# Pairing a Helical Minibinder with a Ferredoxin Subunit

Exposed carboxylates and backbone groups are already well served by water, so a binder that covers them must supply partners in its place. That was the problem posed by this target, the ferredoxin subunit of a nitrite reductase or ring-hydroxylating dioxygenase from Flavobacteriaceae, where acidic strands and loops lay beside a nonpolar helical patch. All structures and outcomes described here were computed, and none was tested in the laboratory.

Target sequence, possibly a single domain: MERKDFLRSLGAGAAFALTFPCVNGCSKDAEDGGDREIPSGVDFTVDLASSKAAALANNGGFIEVASNVSMNGLTDIVVARNLAGNLVAASLICSHQGYAEVEFVERDGGIFECNVHGSRFGQDGTPLNQVDSNPAKALKVFSTELNGETLRVFE

Starting sequence of the 74-residue minibinder: DDEEEYERILFLLHQYRIVMYQEYERTMRRLRRLNNRPVGKKGKKMQREIKKRILRKAIARMIKIYHKYLYKIL

Predicted structure:
Amino acid sequence: MERKDFLRSLGAGAAFALTFPCVNGCSKDAEDGGDREIPSGVDFTVDLASSKAAALANNGGFIEVASNVSMNGLTDIVVARNLAGNLVAASLICSHQGYAEVEFVERDGGIFECNVHGSRFGQDGTPLNQVDSNPAKALKVFSTELNGETLRVFE
Amino acid sequence: DDEEEYERILFLLHQYRIVMYQEYERTMRRLRRLNNRPVGKKGKKMQREIKKRILRKAIARMIKIYHKYLYKIL
């Protein structure tokens, strides 16, 4: 086994072992699976110094957050640091169907993508593909404003 | 200097744990959302494929997180 292959193999095993801390019981009620409305009236802040925002330290990283208009505290916004290092934000709820499955991916220079049917969107929300016979709809995106460690996400 | 290197290692370990835990938590949340969605027989098959996609992407991200933080220590 080459040194690189050994480290990759060891890394996968070590990553798995470090990923499973002792977890407390989870609230099942916080993750409703039904169709969800696209958030409207969004204006809130994210503390980039908080542990909740740790993934945003990395280009290509993203987090899910609950906005000021979140229903029942459910996450409804994706915030990402794009490959240029700028913060962008979009609806977690896909414009194609009401699935809360939008994420930021590094392909094509950084895009938003829904895991359900593979709808892809530019960072401005512009549809990049059409996944069925219906015309593609733009993903709702939000303005971002960074003041120190405080990120404002708004429309 | 040894003191600076020690503090750098602790910082990287701390960041690794936080970022990796976020990946785990986000992944579990997405799986819970799918499990809570009422679906029929055809929907269950599609749901299973979506879960597999989510897990494969999560594993790929965990490998990147390892390389970003822990590989620097090694």
């Amino acid at each position: 086994m080459e040194r690189k292959d050994f480290l990759r193999s060891l890394g996968a095993g070590a990553a798995f072992a470090l990923t499973f801390p002792c977890v407390n019981g989870c609230s099942k009620d916080a993750e409703d699976g039904g169709d969800r409305e696209i958030p409207s009236g969004v204006d809130f802040t994210v503390d980039l110094a908080s542990s909740k925002a740790a993934a945003l330290a990395n280009n290509g990283g993203f987090i899910e957050v609950a906005s000021n208009v979140s229903m029942n505290g459910l996450t409804d916004i994706v915030v990402a640091r794009n490959l240029a290092g700028n913060l962008v934000a979009a609806s977690l709820i896909c414009s194609h169907q009401g699935y809360a499955e939008v994420e930021f991916v590094e392909r094509d220079g950084g895009i938003f993508e829904c895991n359900v049917h593979g709808s892809r969107f530019g960072q401005d929300g512009t549809p990049l593909n059409q996944v069925d016979s219906n015309p593609a709809k733009a993903l709702k995106v939000f303005s971002t404003e960074l003041n120190g460690e405080t990120l404002r996400v708004f429309e | 200097d040894d003191e600076e290197e020690y503090e750098r290692i602790l910082f990287l370990l701390h960041q690794y744990r936080i970022v990796m835990y976020q990946e785990y938590e986000r992944t579990m949340r997405r799986l819970r959302r799918l499990n809570n969605r009422p679906v029929g027989k055809k929907g269950k098959k599609m749901q299973r494929e979506i879960k597999k996609r989510i897990l494969r992407k999560a594993i790929a991200r965990m490998i990147k997180i390892y390389h970003k933080y822990l590989y620097k220590i090694l």

The binder met the site with two helices and a connecting loop. In each round, a script made a pair of substitutions in the running best, which was initially the starting design.

## Round 1: M62F/L70I

The binder was changed by M62F/L70I, and the predicted result was impaired binding. Both positions lay on its second helix. Position 62 had no steady contact before or after, while position 70 lost a glancing touch with target L18. The binder shifted, and its I18 left target A54, but the contacts did not reveal which substitution was responsible.

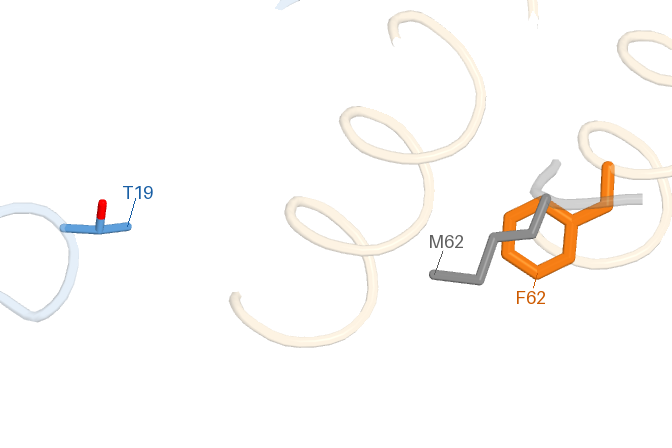
M62F near target T19, with the old side chain gray, the new one orange and the target blue. These views use one predicted model apiece and draw its polar contacts as dashes; some don't hold up in repeat predictions, and the text doesn't count them.

## Round 2: K57L/Y69W

The K57L/Y69W variant's predicted engagement with the target faded sharply. On the second helix, K57 had formed salt bridges with target E103 and E113 and a hydrogen bond with target N115. Leucine, uncharged and nonpolar, kept none of these. W69 lay against target N58 without tyrosine's hydrogen bond, and the pose moved. The lost charge pairing was a plausible cause, though it was not isolated.

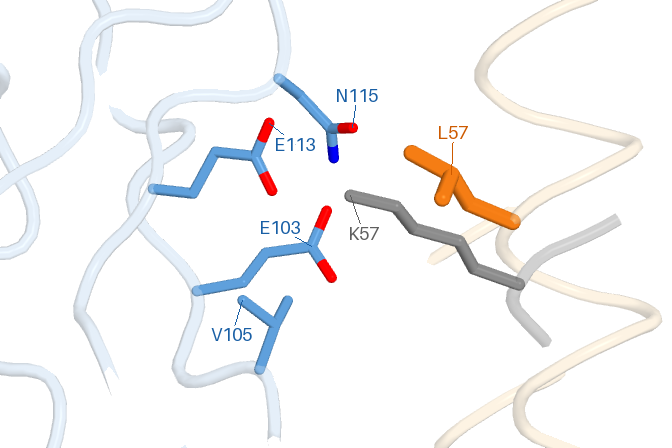
K57L with target E103, V105, E113 and N115.

## Round 3: Y16D/R32I

The predicted affinity conferred by Y16D/R32I roughly equalled that of the running best, which was retained. On the first helix, aspartate gave up Y16's contact with target L18. R32 had rested against target E31 without a salt bridge, and isoleucine kept that contact while reaching target K28. In the shifted pose, new packing may have offset the hydrogen bonds lost elsewhere.

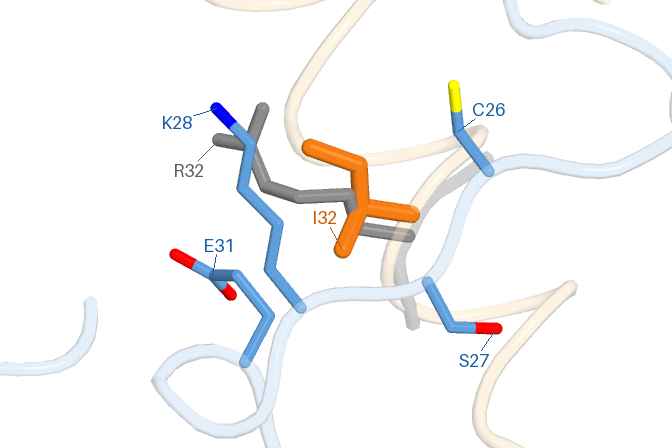
R32I with target C26, S27, K28 and E31.

## Round 4: H14I/Q22N

For H14I/Q22N, binding was expected to be stronger than the running best's, and both substitutions were carried forward. On the first helix, H14 had lacked a steady partner, whereas I14 grazed target L7 and A15. Q22 had hydrogen-bonded to the backbone of target S51, K52 and A55; the shorter asparagine kept only the S51 bond as the binder repositioned. A nonpolar residue may have suited the helical patch better, but the contacts did not readily explain the gain.

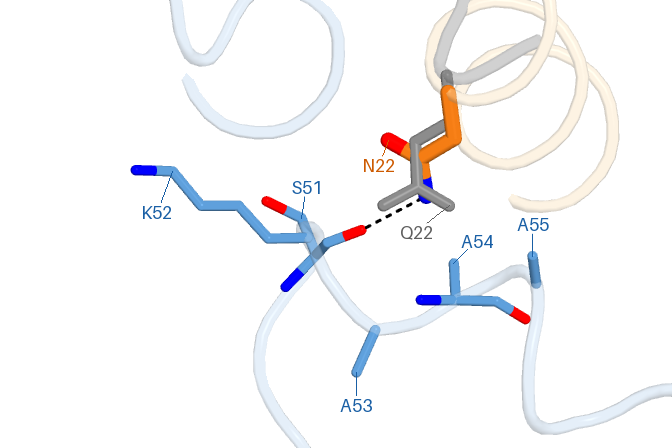
Q22N with target S51 through A55, the old binder laid onto the new pose.

## Round 5: E7S/R30Y

The E7S/R30Y variant was predicted to bind far less strongly, and no reliable pose emerged. Both positions belonged to the first helix, where E7 had simply leaned on target L7. R30 had formed salt bridges with target E64, E101 and E103 and hydrogen bonds to the backbone of target E101 and V102. Tyrosine could offer neither arginine's charge nor its fan of hydrogen-bond donors.

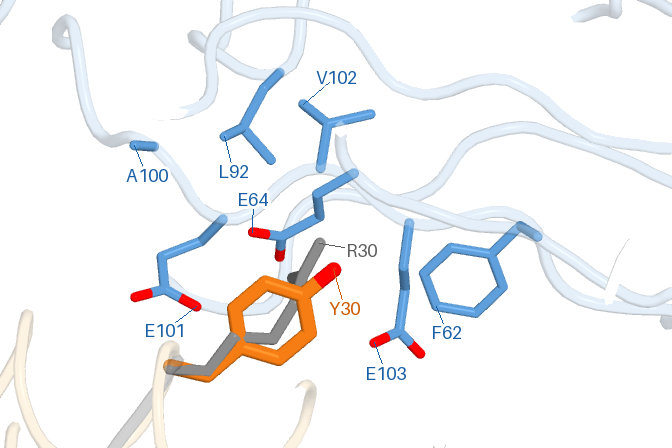
R30Y on the earlier pose, with target E64, E101, V102 and E103.

## Round 6: E7Y/R30A

For E7Y/R30A, the modelled strength of binding shrank drastically, again without a dependable pose. Alanine removed the cation facing the target's glutamates. Since both a bulky and a tiny replacement had fared badly, R30's chemistry seemed more important than its volume, although position 7 had changed each time too.

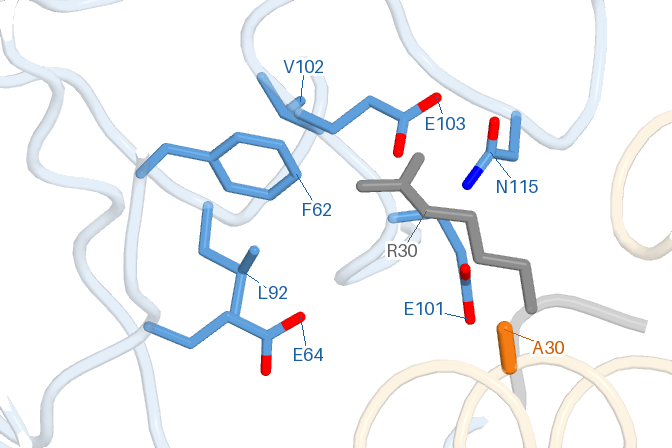
R30A with target E64, E101, V102 and E103.

## Round 7: R30E/R61M

Changing the binder by R30E/R61M brought severe predicted impairment, and it could not be placed with confidence. E30 would have added a negative charge to the acidic cluster. On the second helix, R61 had lain against target F62 and paired with target E103; methionine offered a long chain but no charge. Target E103 thus stood to lose its partners at both positions.

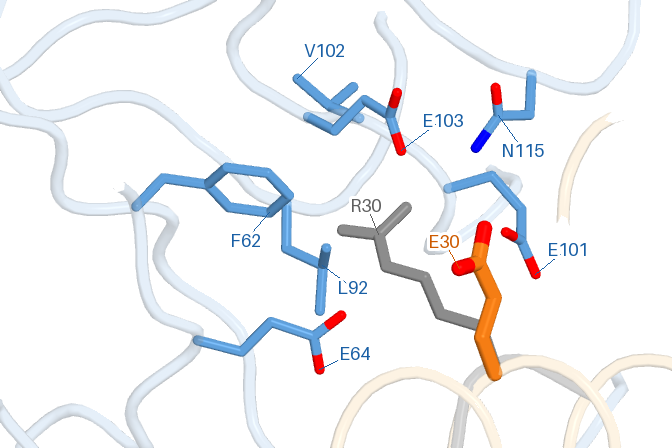
R30E on the earlier pose, with target E64, E101 and E103.

## Round 8: R26V/R61M

The R26V/R61M variant's computed engagement fell steeply, leaving its placement unresolved. R26, a helical turn from R30, had packed against target F62 and E64 and hydrogen-bonded to the F62 backbone. Valine lacked both the reach and the side-chain donors for this. Even with R30 intact, removing these arginines from around target F62 was poorly tolerated.

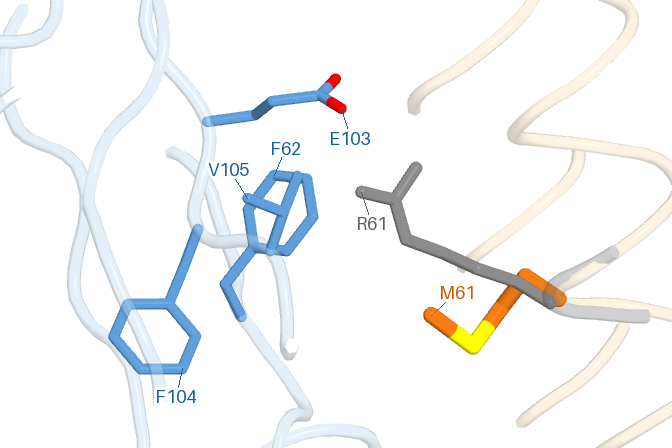
R61M on the earlier pose, with target F62, E103, F104 and V105.

## Round 9: Y21M/R61K

The modelled affinity conferred by Y21M/R61K trailed that of the running best by a wide margin. On the first helix, Y21 had packed against target P21, as aromatic rings often do with proline; in the shifted pose, methionine only brushed target T19. K61 kept the charge yet lost the salt bridge to target E103 and scarcely reached target F62. Arginine's length and flat guanidinium may have mattered, as may the missing ring.

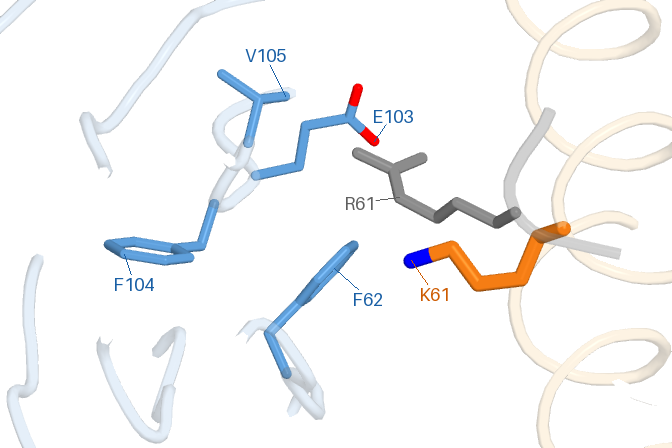
R61K with target F62, E103, F104 and V105.

## Round 10: L10M/I14L

For L10M/I14L, binding was expected to be on par with the running best's, and neither substitution was kept. The pose shifted, M10 lost leucine's packing against target L7, and L14 lost isoleucine's light touches on target L7 and A15. These particular contacts near the start of the first helix appeared to contribute little.

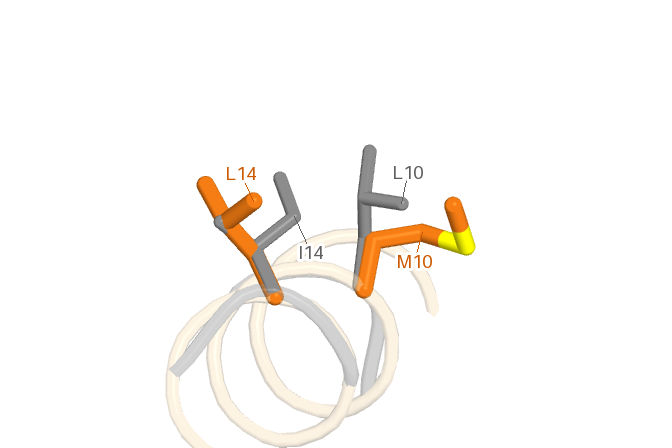
I14L and L10M, the old binder laid onto the new pose, with no target residue close enough to draw.

## Round 11: L10G/R33S

The L10G/R33S variant probably bound much less strongly, and the prediction settled on no credible pose. R33, late in the first helix, had formed salt bridges with target E31, E64 and E101 and hydrogen bonds with target T75 and the A100 backbone, despite the like charge of target R36 nearby. Serine was too short and uncharged to take over. Glycine also removed the side chain facing target L7 and may have loosened the helix.

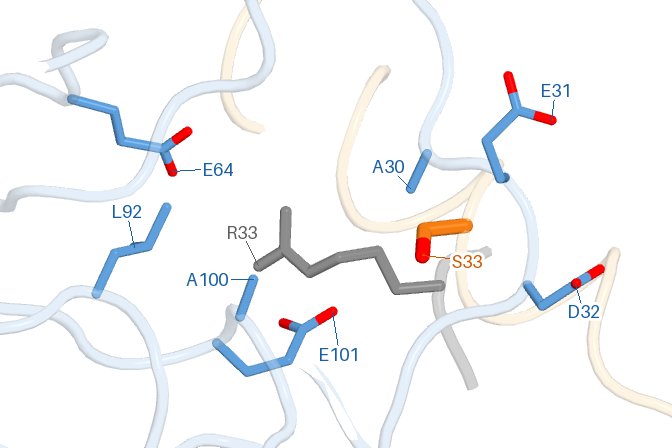
R33S with target E31, E64, A100 and E101.

## Round 12: R30M/R33W

For R30M/R33W, the predicted strength of binding dropped heavily, with no trustworthy arrangement of the complex. Both replacements were large, but neither could balance the charge of target E64 and E101, which the arginines had shared. Nonpolar bulk was evidently a poor replacement here, perhaps because it would exclude water from unpaired carboxylates.

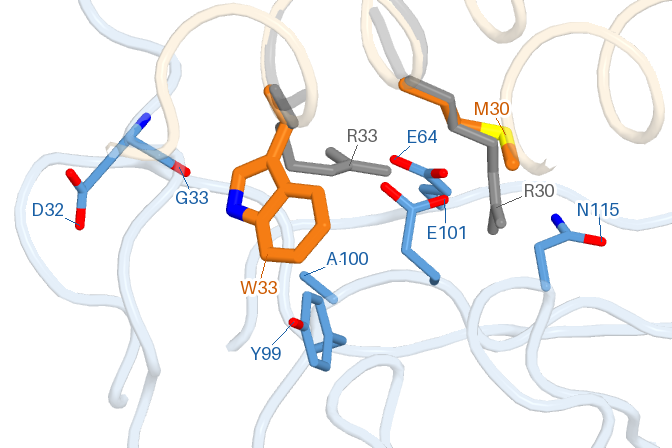
R33W and R30M on the earlier pose, with target E64, Y99, A100 and E101.

## Round 13: I18L/K68R

The binder was changed by I18L/K68R, predicted binding was enhanced, and this variant became the running best. On the first helix, I18 had contacted target T19, S51 and A54; leucine instead met the more hydrophobic target F6 and L18. Near the end of the second helix, R68 lay against target N58 as lysine had. Binder N22 also gained hydrogen bonds to the backbone of target A54 and A55. Better seating of the first helix was one possible explanation, though neither substitution was tried alone.

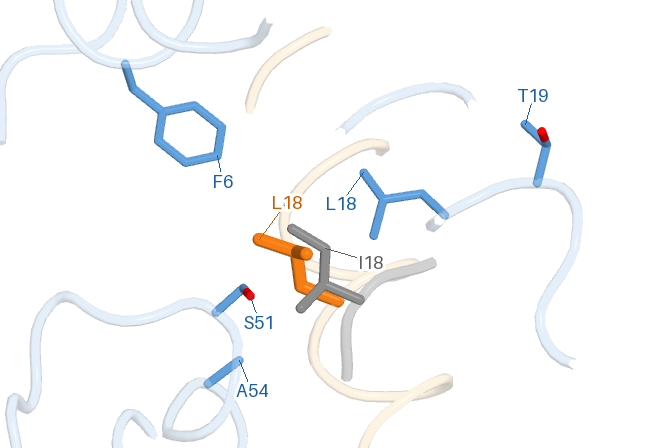
I18L with target F6, L18, T19, S51 and A54.

## Round 14: R26E/R30A

The R26E/R30A variant's modelled engagement faded badly, and its position on the target was uncertain. E26 would have set a carboxylate beside target E64 with no side-chain donor for the target F62 backbone, while A30 abandoned the glutamate cluster. Position 30 had now fared poorly with every replacement, whichever substitution accompanied it.

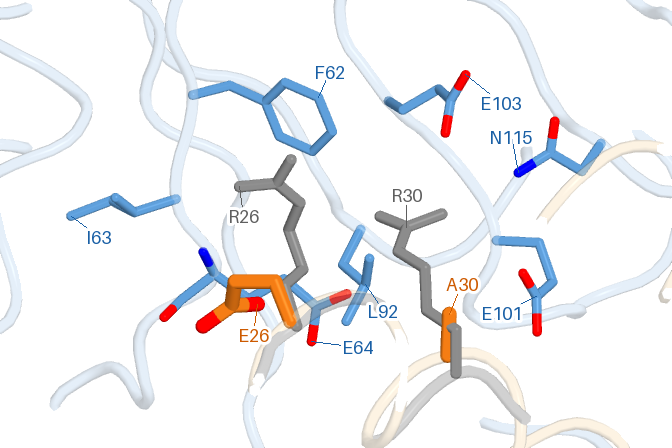
R30A and R26E on the earlier pose, with target F62, E64, E101 and E103.

## Round 15: M46K/R68T

The computed affinity conferred by M46K/R68T about matched that of the running best, so the pair was not adopted. Early in the second helix, M46 had packed against target V116 and H117. Lysine left V116 but stayed against H117 and added a hydrogen bond to it, possibly an even exchange. T68 made only slight contact with target N58.

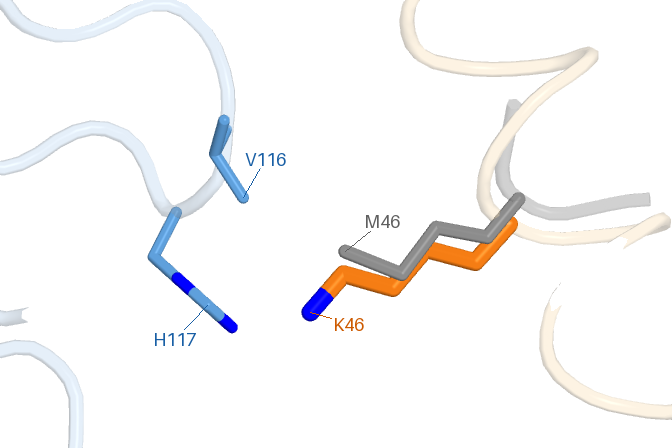
M46K with target V116 and H117.

## Round 16: Y24F/I54V

For Y24F/I54V, binding was expected to resemble the running best's, which remained in place. On the first helix, losing the hydroxyl moved the ring's contact from target P21 to target F20. On the second, the smaller V54 still packed against target N115. Both conservative substitutions preserved packing, which probably explained the tolerance.

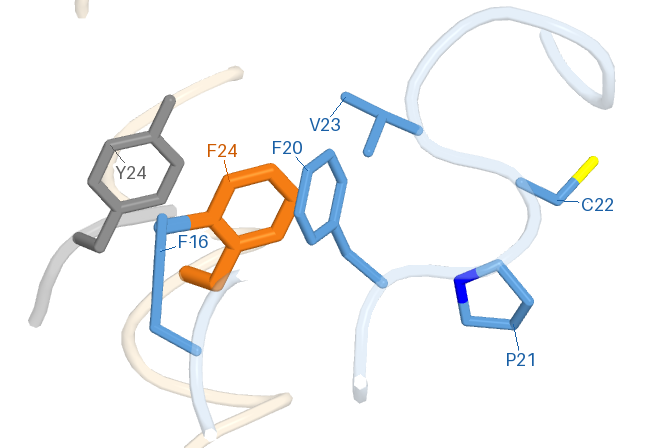
Y24F with target F16, F20, P21, C22 and V23.

## Round 17: L18A/R68T

The L18A/R68T variant was predicted to bind about as strongly as the running best and was not kept. Alanine lost the packing against target F6 and L18 and merely skimmed target A54, while T68 again hardly reached target N58. That both could be trimmed was a warning against crediting round 13 to these side chains' direct contacts, and it left that gain partly unexplained.

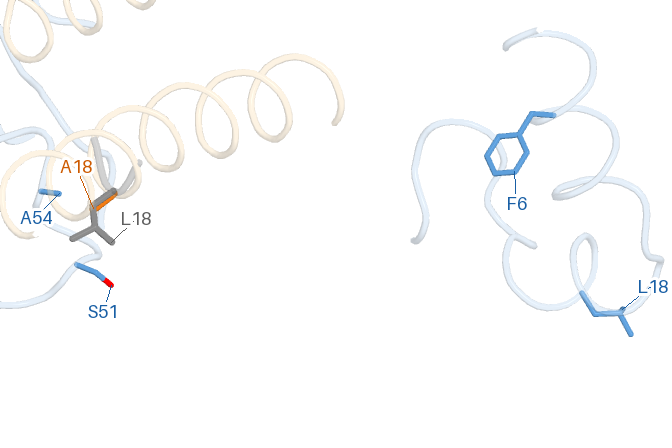
L18A with target F6, L18, S51 and A54.

## Round 18: R37E/K57T

For R37E/K57T, the computed strength of binding shrank greatly, and no convincing pose was found. In the binder's loop, R37 had paired with target D35 and hydrogen-bonded to target Y99 and the G33 backbone. Glutamate would be expected to repel D35. Threonine, like leucine earlier, could not replace K57's salt bridges to target E103 and E113, so either substitution could have been damaging.

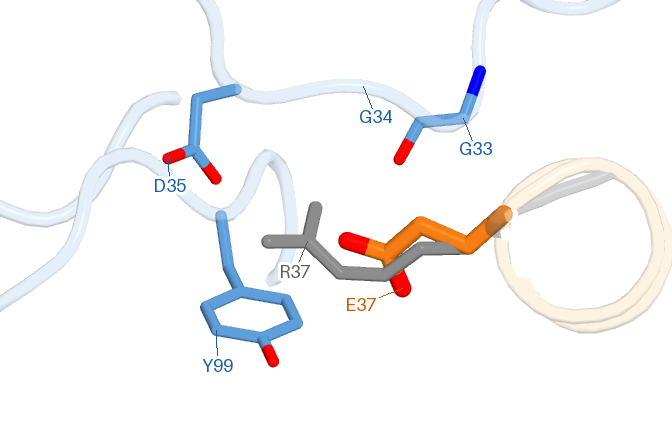
R37E on the earlier pose, with target G33, G34, D35 and Y99.

## Round 19: R61W/R68Y

The binder was changed by R61W/R68Y, and a large impairment of binding was predicted. W61 lay against target G60 and G61, giving up arginine's contact with target F62 and its salt bridge to target E103. Y68 only grazed target N58. Since a similarly faint contact had been tolerated with T68, position 61 was the likelier cause.

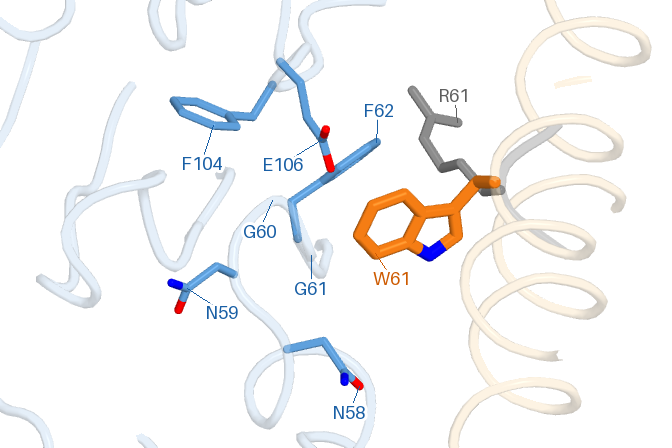
R61W with target G60, G61, F62 and F104.

## What the target asked of a binder

The best design overall came from round 13. It carried H14I/I18L/Q22N/K68R and was predicted to bind more strongly than the starting design, with a confidently modelled interface.

Final sequence: DDEEEYERILFLLIQYRLVMYNEYERTMRRLRRLNNRPVGKKGKKMQREIKKRILRKAIARMIKIYHRYLYKIL

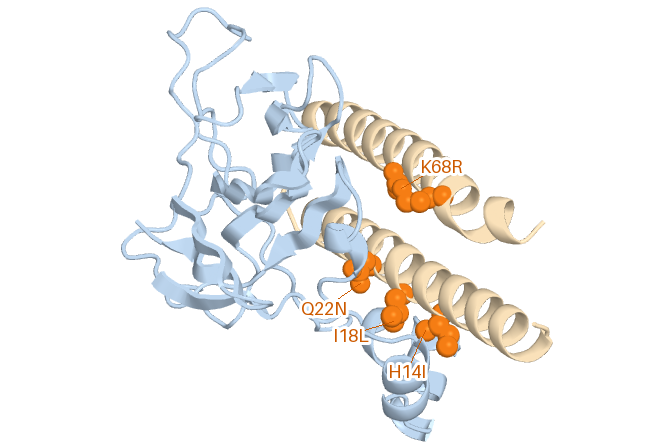
The whole final complex, with the target pale blue, the binder pale orange and the side chains that differ from the start as orange spheres.

The predictions favored long, positively charged side chains facing the target's acidic surface. The evidence was strongest for binder R30, amid target E64, E101 and E103, followed by R61, R33, R26 and K57; R37 was replaced only once. Arginine suited positions needing charge, reach and hydrogen bonding together, while lysine served at 57. Because substitutions always came in pairs, each assignment remained an inference.

Around this core, the favored design had nonpolar residues at binder positions 14 and 18, asparagine at 22 to meet exposed target backbone, and an aromatic ring at 21. Positions 16, 18, 24, 32, 46, 54 and 68 each accepted an alternative, as did 10 and 14 with conservative changes. Above all, the predictions argued against shortening, neutralizing or reversing the charge of the core's basic side chains, and against offering hydrophobic bulk where the target presented carboxylates.